The target is a DUF4426 domain-containing protein from Idiomarinaceae.

Target sequence: MNILKGLALTVICAGTMLLSTSTSAQETGQEQVQGGQYQNFGNWQVHYSAFPSTMLQPEVATRYNIRRSNARGLVNISVLDTAREDNPAQRVAIQGYALNSLGQRINLQFRRFVEEPAIYYISEVGHDNDDRLRFFITITQGDRNEELRFTHTFYR

Starting minibinder sequence: QKKKKSIEEYMKEHKERARDYFKKYYPKEYAEYKKNNDDDDDDEFFKKYFGPNYPSFIYALIKLLLQ

In silico complex, binder last:
């Protein structure tokens, strides 16, 4: 008797409450943001990140002629060679663009920053509020050519 | 007279800006991280969003600034 009543209640709760619980679990961080923003291309480990330009202190942004704005983000790329000891940073050529949510093309211009032994490539990118940008980035070194694709949403 | 900030002071200020960003745009994810972690500098959380090399990139920009 109690098991049969529990089964009917369990079915209703399982069907409806589990869907609600899954939503609540997603709100508690069960759905992880994609961690470890990198992709492997053979021996290359290519790290990428995007964040708002306003995350830099004004002095840092001014030093590198980066405009701090609610409508500008930053993209950082690093390339590591995992086939060599200590995964040395690679000097590469980087070109690319982003597509905004309206399909408009935004060309990227990467600058190299060397803090031995590290090498970082940074580009600004303009965006609107809550704009999901799709990045298409080509990384070359000699005859080697690798294509990195990722998305990022900027908030204002 | 202004005192020149140390690299540690710059890094602390950067991390506070990052916390403010995540509290505003990823509040549930940040709150869940804080429940399960007592790490005061939040580096593991930031690496999840900015990549495993996160502290090194910002540190490098600041170090180059101070040269």
């Amino acid at each position: 008797m109690n098991i049969l009543k529990g089964l009917a209640l369990t079915v209703i709760c399982a069907g409806t409450m589990l869907l609600s619980t899954s939503t609540s679990a997603q709100e508690t961080g069960q759905e992880q943001v994609q961690g470890g923003q990198y992709q492997n291309f053979g021996n290359w480990q290519v790290h990428y990140s995007a964040f708002p330009s306003t995350m830099l202190q004004p002095e840092v942004a001014t030093r590198y002629n980066i405009r701090r704005s609610n409508a500008r983000g930053l993209v950082n790329i690093s390339v590591l060679d995992t086939a060599r000891e200590d995964n040395p940073a690679q000097r590469v050529a980087i070109q690319g663009y982003a597509l905004n949510s309206l399909g408009q093309r935004i060309n990227l211009q990467f600058r190299r920053f060397v803090e031995e032994p590290a090498i970082y490539y940074i580009s600004e990118v303009g965006h609107d509020n809550d704009d999901r940008l799709r990045f298409f980035i080509t990384i070359t070194q000699g005859d080697r050519n690798e294509e990195l694709r990722f998305t990022h949403t900027f908030y204002r | 007279q202004k005192k020149k900030k140390s690299i540690e002071e710059y890094m602390k200020e950067h991390k506070e800006r990052a916390r403010d960003y995540f509290k505003k745009y990823y509040p549930k994810e940040y709150a869940e991280y804080k429940k399960n972690n007592d790490d005061d500098d939040d580096d593991e959380f930031f690496k999840k969003y900015f990549g495993p090399n996160y502290p090194s990139f910002i540190y490098a920009l600041i170090k180059l600034l101070l040269q």

All structures and binding effects here were computed, not measured, and may be mistaken.

## Round 1: Y10D+Y25F

Y10D+Y25F ranked far worse than the starting design, which remained the template. In binder helix 1, Y10 had rested against target E59 and made a backbone hydrogen bond with Q57; aspartate only grazed Q57. F25 still lay against target Y155 and R156 but, lacking a hydroxyl, lost the hydrogen bond to the R156 backbone. Either loss, or the new negative charge near target E59, could have contributed.

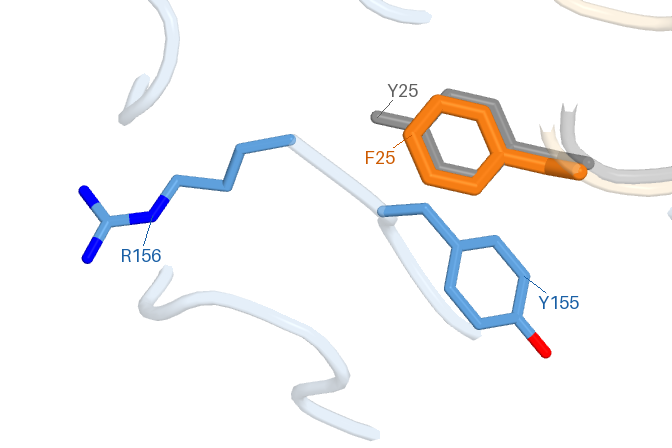
Y25F beside target Y155 and R156, with the old side chain in gray, the new one in orange and target residues in blue. Dashes in these pictures mark polar contacts in a single prediction; some don't hold up in repeat predictions, and the text doesn't count them.

## Round 2: Y49W+L61K

The Y49W+L61K variant was predicted to bind worse and was dropped. In binder helix 3, W49 gained contacts with target Q34, G35 and the G36 backbone. In helix 4, L61 had nestled against target Y64, F113 and I122; lysine formed a salt bridge with E115 but lost I122 and a backbone hydrogen bond with Y64. The pose also shifted. A charge in this hydrophobic patch was a plausible cause, though neither replacement was tested alone.

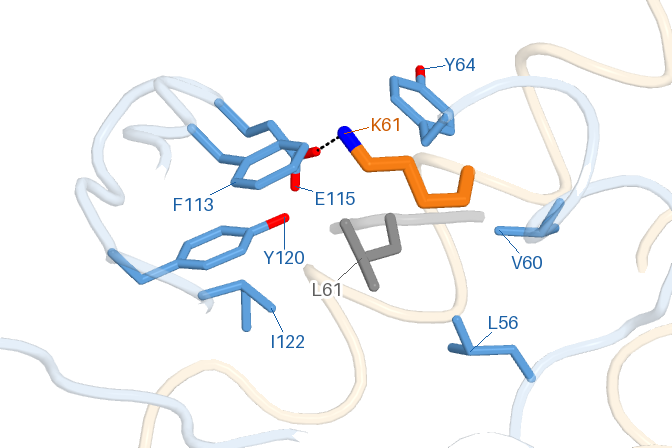
L61K among target V60, Y64, F113, E115 and I122.

## Round 3: H14Y

H14Y left predicted affinity about the same, and the template stood. Tyrosine preserved this helix 1 position's contact with target M55 but not histidine's hydrogen bond to the M55 backbone, suggesting that the bond contributed little.

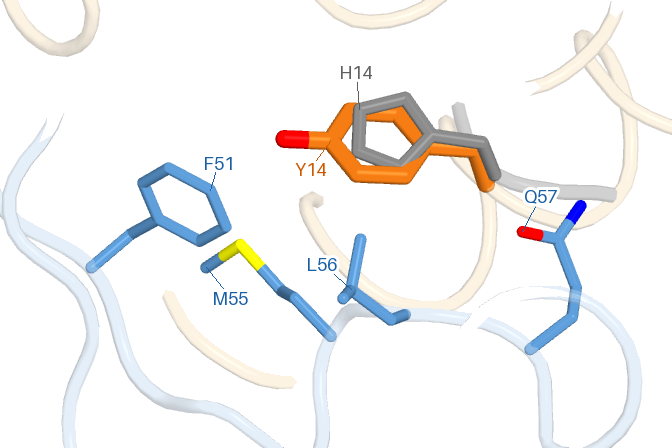
H14Y near target M55 and Q57.

## Round 4: R17N

R17N was computed to be roughly neutral and was not adopted. The helix 1 arginine had leaned on target M55 while sitting near the positive charge of target R68. Asparagine removed that repulsion but scarcely reached the target, so the two effects may have cancelled.

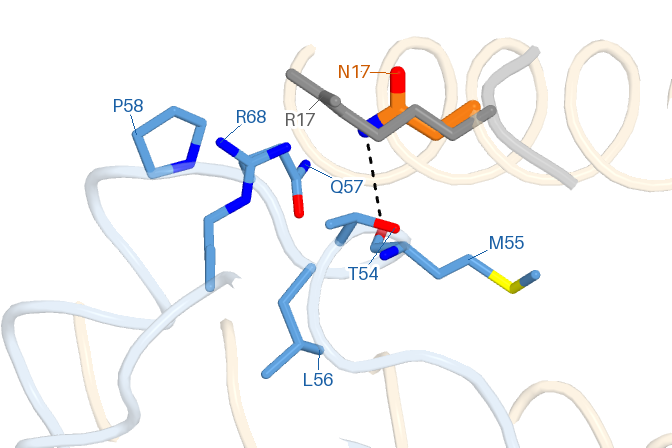
R17N with target T54, M55, Q57 and R68.

## Round 5: Y54F

With Y54F the modelled interface improved, and this variant became the template. The binder's loop tyrosine had made no stable target contact, whereas phenylalanine settled against target F51 and M55. Binder L61 also gained contact with target V60. Removing the hydroxyl probably let the ring join this nonpolar surface without the cost of burying a polar group.

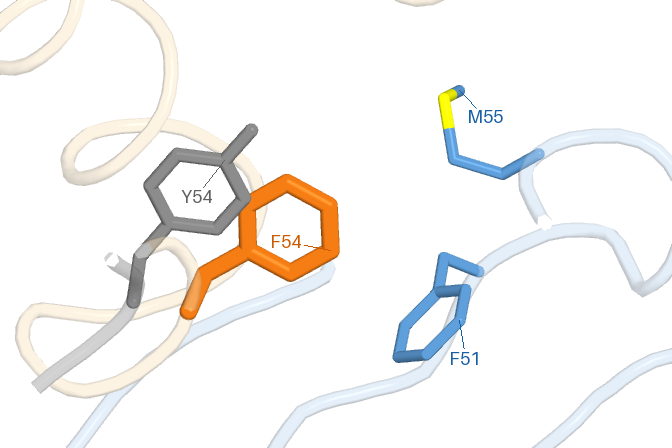
Y54F beside target F51 and M55.

## Round 6: L65V

L65V ranked about level with the template and was not kept. Near the end of binder helix 4, leucine had touched target R63, and valine touched both V60 and R63. The longer side chain appeared unnecessary here.

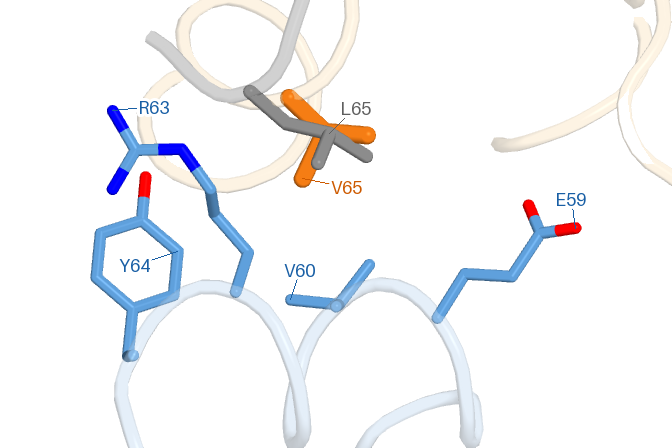
L65V near target V60, R63 and Y64.

## Round 7: K63P

Predicted affinity decreased sharply with K63P, which was discarded. The binder lysine had lain against target E115 and formed a salt bridge with it. The variant could not be placed reliably on the target, so its contacts were unknown. Proline has neither a positive charge nor a backbone amide hydrogen, and it probably disrupted helix 4 as well as removing the ion pair.

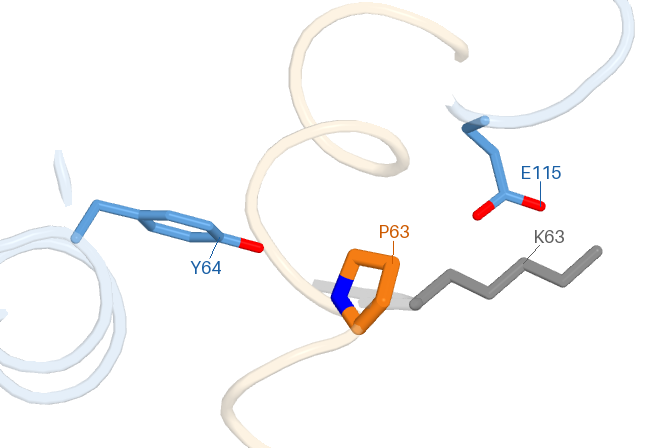
K63P laid onto the earlier design's pose, with target Y64 and E115.

## Round 8: Y21R

Y21R was computed to be unfavorable, so tyrosine stayed. Its ring, on binder helix 1, had covered target P52 and M55. Arginine exchanged these for target T54 and came close to target R68. Lost hydrophobic contact and repulsion between positive charges were both likely costs.

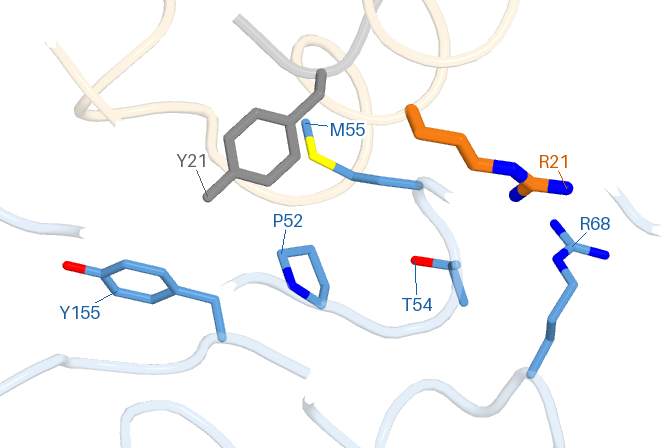
Y21R with target P52, T54, M55 and R68.

## Round 9: F57Y

The modelled interface deteriorated greatly with F57Y, and the template was retained. In binder helix 4, F57 had fitted among target F51, N76, Y120 and I122. Tyrosine lost I122, while binder F54 lost target F51 and binder F50 lost its links to target S49 and P52. New helix 1 contacts did not compensate. The added hydroxyl may have been hard to accommodate, unsettling neighboring side chains.

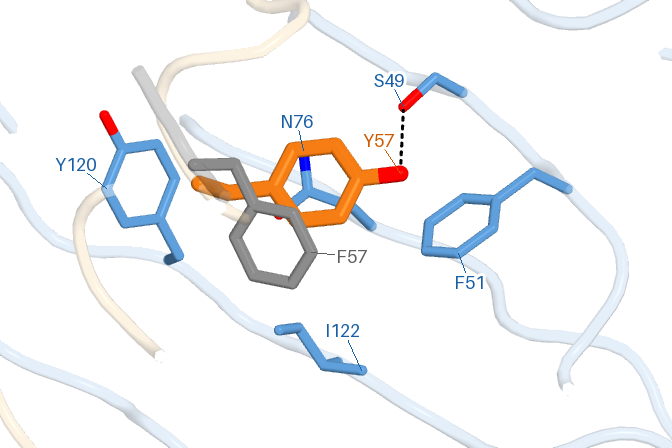
F57Y among target F51, N76, Y120 and I122.

## Round 10: F50W

F50W made no appreciable difference to predicted binding and was left out. At this helix 3 position, both rings contacted target F51, P52 and M55, and the backbone hydrogen bond with target S49 persisted. The larger ring apparently had room but found no new partners.

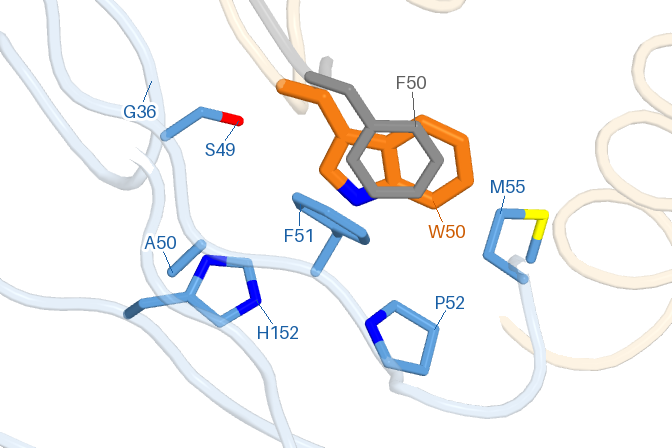
F50W beside target S49, F51, P52 and M55.

## Round 11: G51M

G51M was predicted to bind much worse and was rejected. The binder's loop glycine had only brushed target G36 and Q37. Methionine reached target H47, Y48, S49 and N76, but adjacent binder F50 lost its hydrogen bond with target S49 and its contact with P52. The loop may depend on glycine's small size or backbone freedom, which the added contacts could not replace.

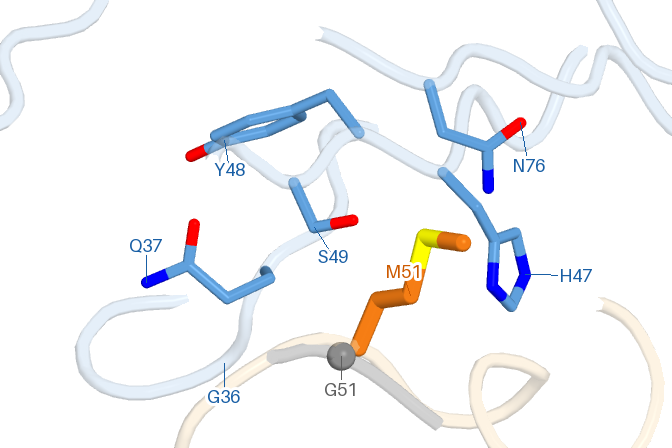
G51M with target H47, Y48, S49 and N76.

## Round 12: Y21L+F50M

Y21L+F50M ranked about the same as the template and was not carried forward. Binder L21 kept target M55 but lost P52. Binder M50 kept target F51 and S49, trading P52 and M55 for G35. New contacts from binder A18 and Y49 may have offset these losses. In this combination, at least, nonaromatic hydrophobic side chains could stand in for both rings.

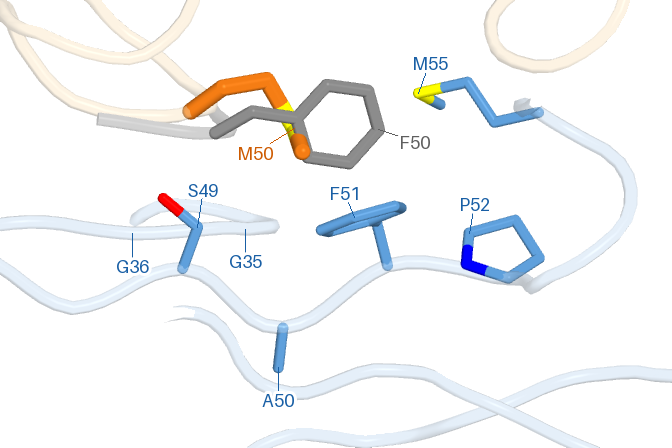
F50M near target G35, S49, F51, P52 and M55.

## Round 13: H14T

Predicted affinity increased with H14T, which joined Y54F in the template. Histidine had touched target M55; threonine instead hydrogen bonded to target Q57. Along the same helix, binder Y10 gained contacts with target Q57 and V60, and binder Y21 with target Y155, although binder F50 lost its bond with target S49. Since tyrosine at position 14 had been neutral, a short polar side chain reaching Q57 seemed more useful than a ring against M55.

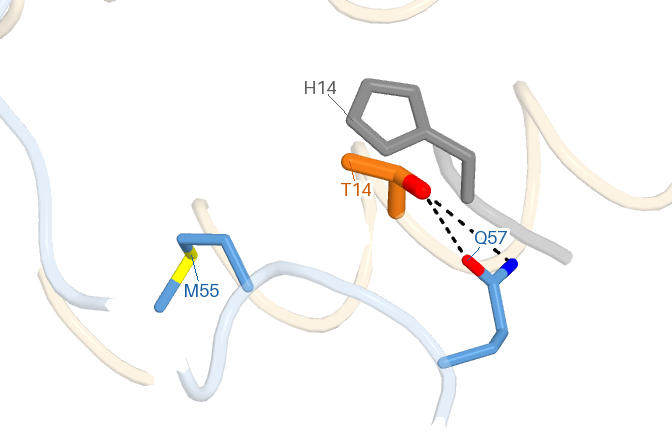
H14T beside target M55 and Q57.

## Round 14: L65A

The modelled interface was about as good with L65A, and the template kept leucine. Alanine retained contact with target V60 and R63 and the backbone hydrogen bond with Y64, adding another with R63. Together with the valine result, this suggested that side-chain bulk mattered little at this end of helix 4.

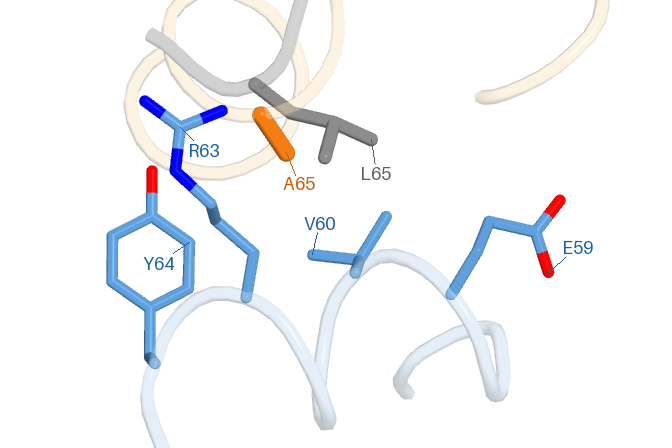
L65A near target V60, R63 and Y64.

## Round 15: F57K

F57K was computed to be strongly unfavorable and was set aside. Lysine still reached target N76, Y120 and I122 but lost F51, and the hydrogen bond between binder E13 and target Q57 disappeared. Placing a charge in this largely nonpolar site, with no salt bridge to balance it, was probably costly.

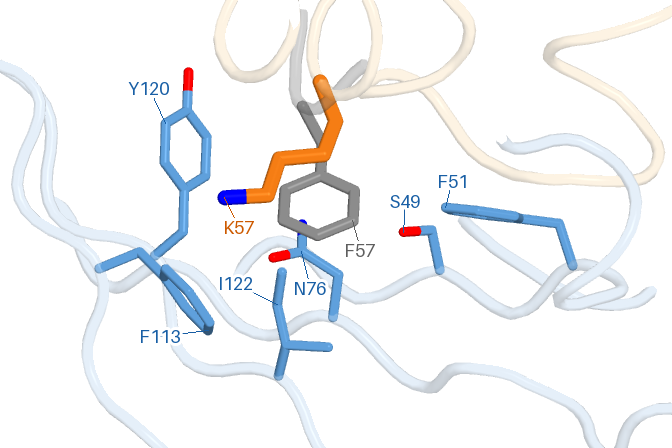
F57K among target F51, N76, Y120 and I122.

## Round 16: F57T+I58V

F57T+I58V ranked better and entered the template. In helix 4, T57 gave up target Y120 but kept F51, N76 and I122, and added a hydrogen bond to N76. V58 retained isoleucine's contact with target F51 and also reached L56. Nearby, binder N53 gained a backbone hydrogen bond with target S49 and contact with N76, while binder contacts with target H152 were lost, as was that between binder Y10 and target V60.

Unlike tyrosine and lysine, threonine preserved contact with both target F51 and I122. The smaller pair may have seated the helix and preceding loop better against the target's strands, but neither replacement could be credited alone.

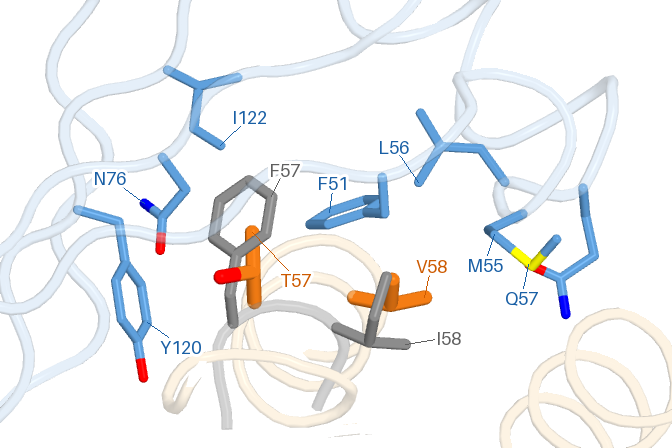
F57T+I58V with target F51, L56, N76, Y120 and I122.

## The final design

The best design carried H14T+Y54F+F57T+I58V. It ranked far better than the start, and its interface was modelled with confidence.

Final sequence: QKKKKSIEEYMKETKERARDYFKKYYPKEYAEYKKNNDDDDDDEFFKKYFGPNFPSTVYALIKLLLQ

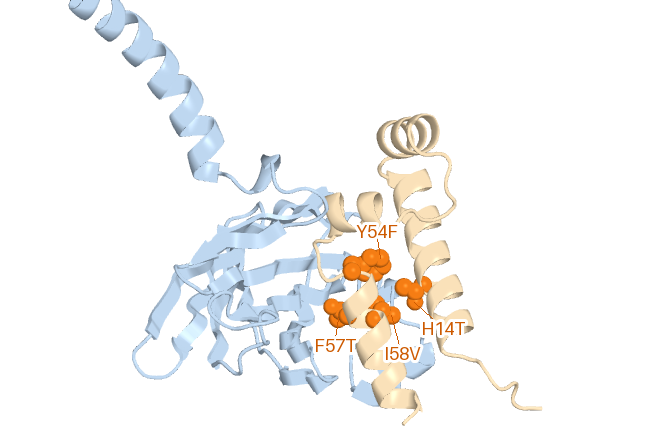
The whole final complex, with the target in pale blue, the binder in pale orange and the side chains changed by H14T+Y54F+F57T+I58V as orange spheres.

## What this target wants

The predictions favored hydrophobic coverage of target F51, P52, M55 and L56, supplied by binder Y21, F50, F54 and V58. Position 54 preferred phenylalanine to tyrosine, while position 50 tolerated tryptophan, or methionine alongside L21. Binder L61 covered a second hydrophobic patch at target Y64, F113 and I122. Position 57 was selective, favoring an uncharged side chain that touched both target F51 and I122, with threonine paired with V58 ranking best.

Around this core, the favored design made specific polar contacts: binder T14 with target Q57, binder N53 and T57 with target N76, and binder K63 with target E115. It also retained tyrosines at binder positions 10 and 25, whose joint replacement was very unfavorable. Positions 17 and 65 accepted smaller side chains without benefit.

On the binder, the predictions argued against proline at 63, a bulky replacement for G51, tyrosine or lysine at 57, and arginine at 21. Lysine at 61 and aspartate at 10 were also suspect, though each was tried only in a pair.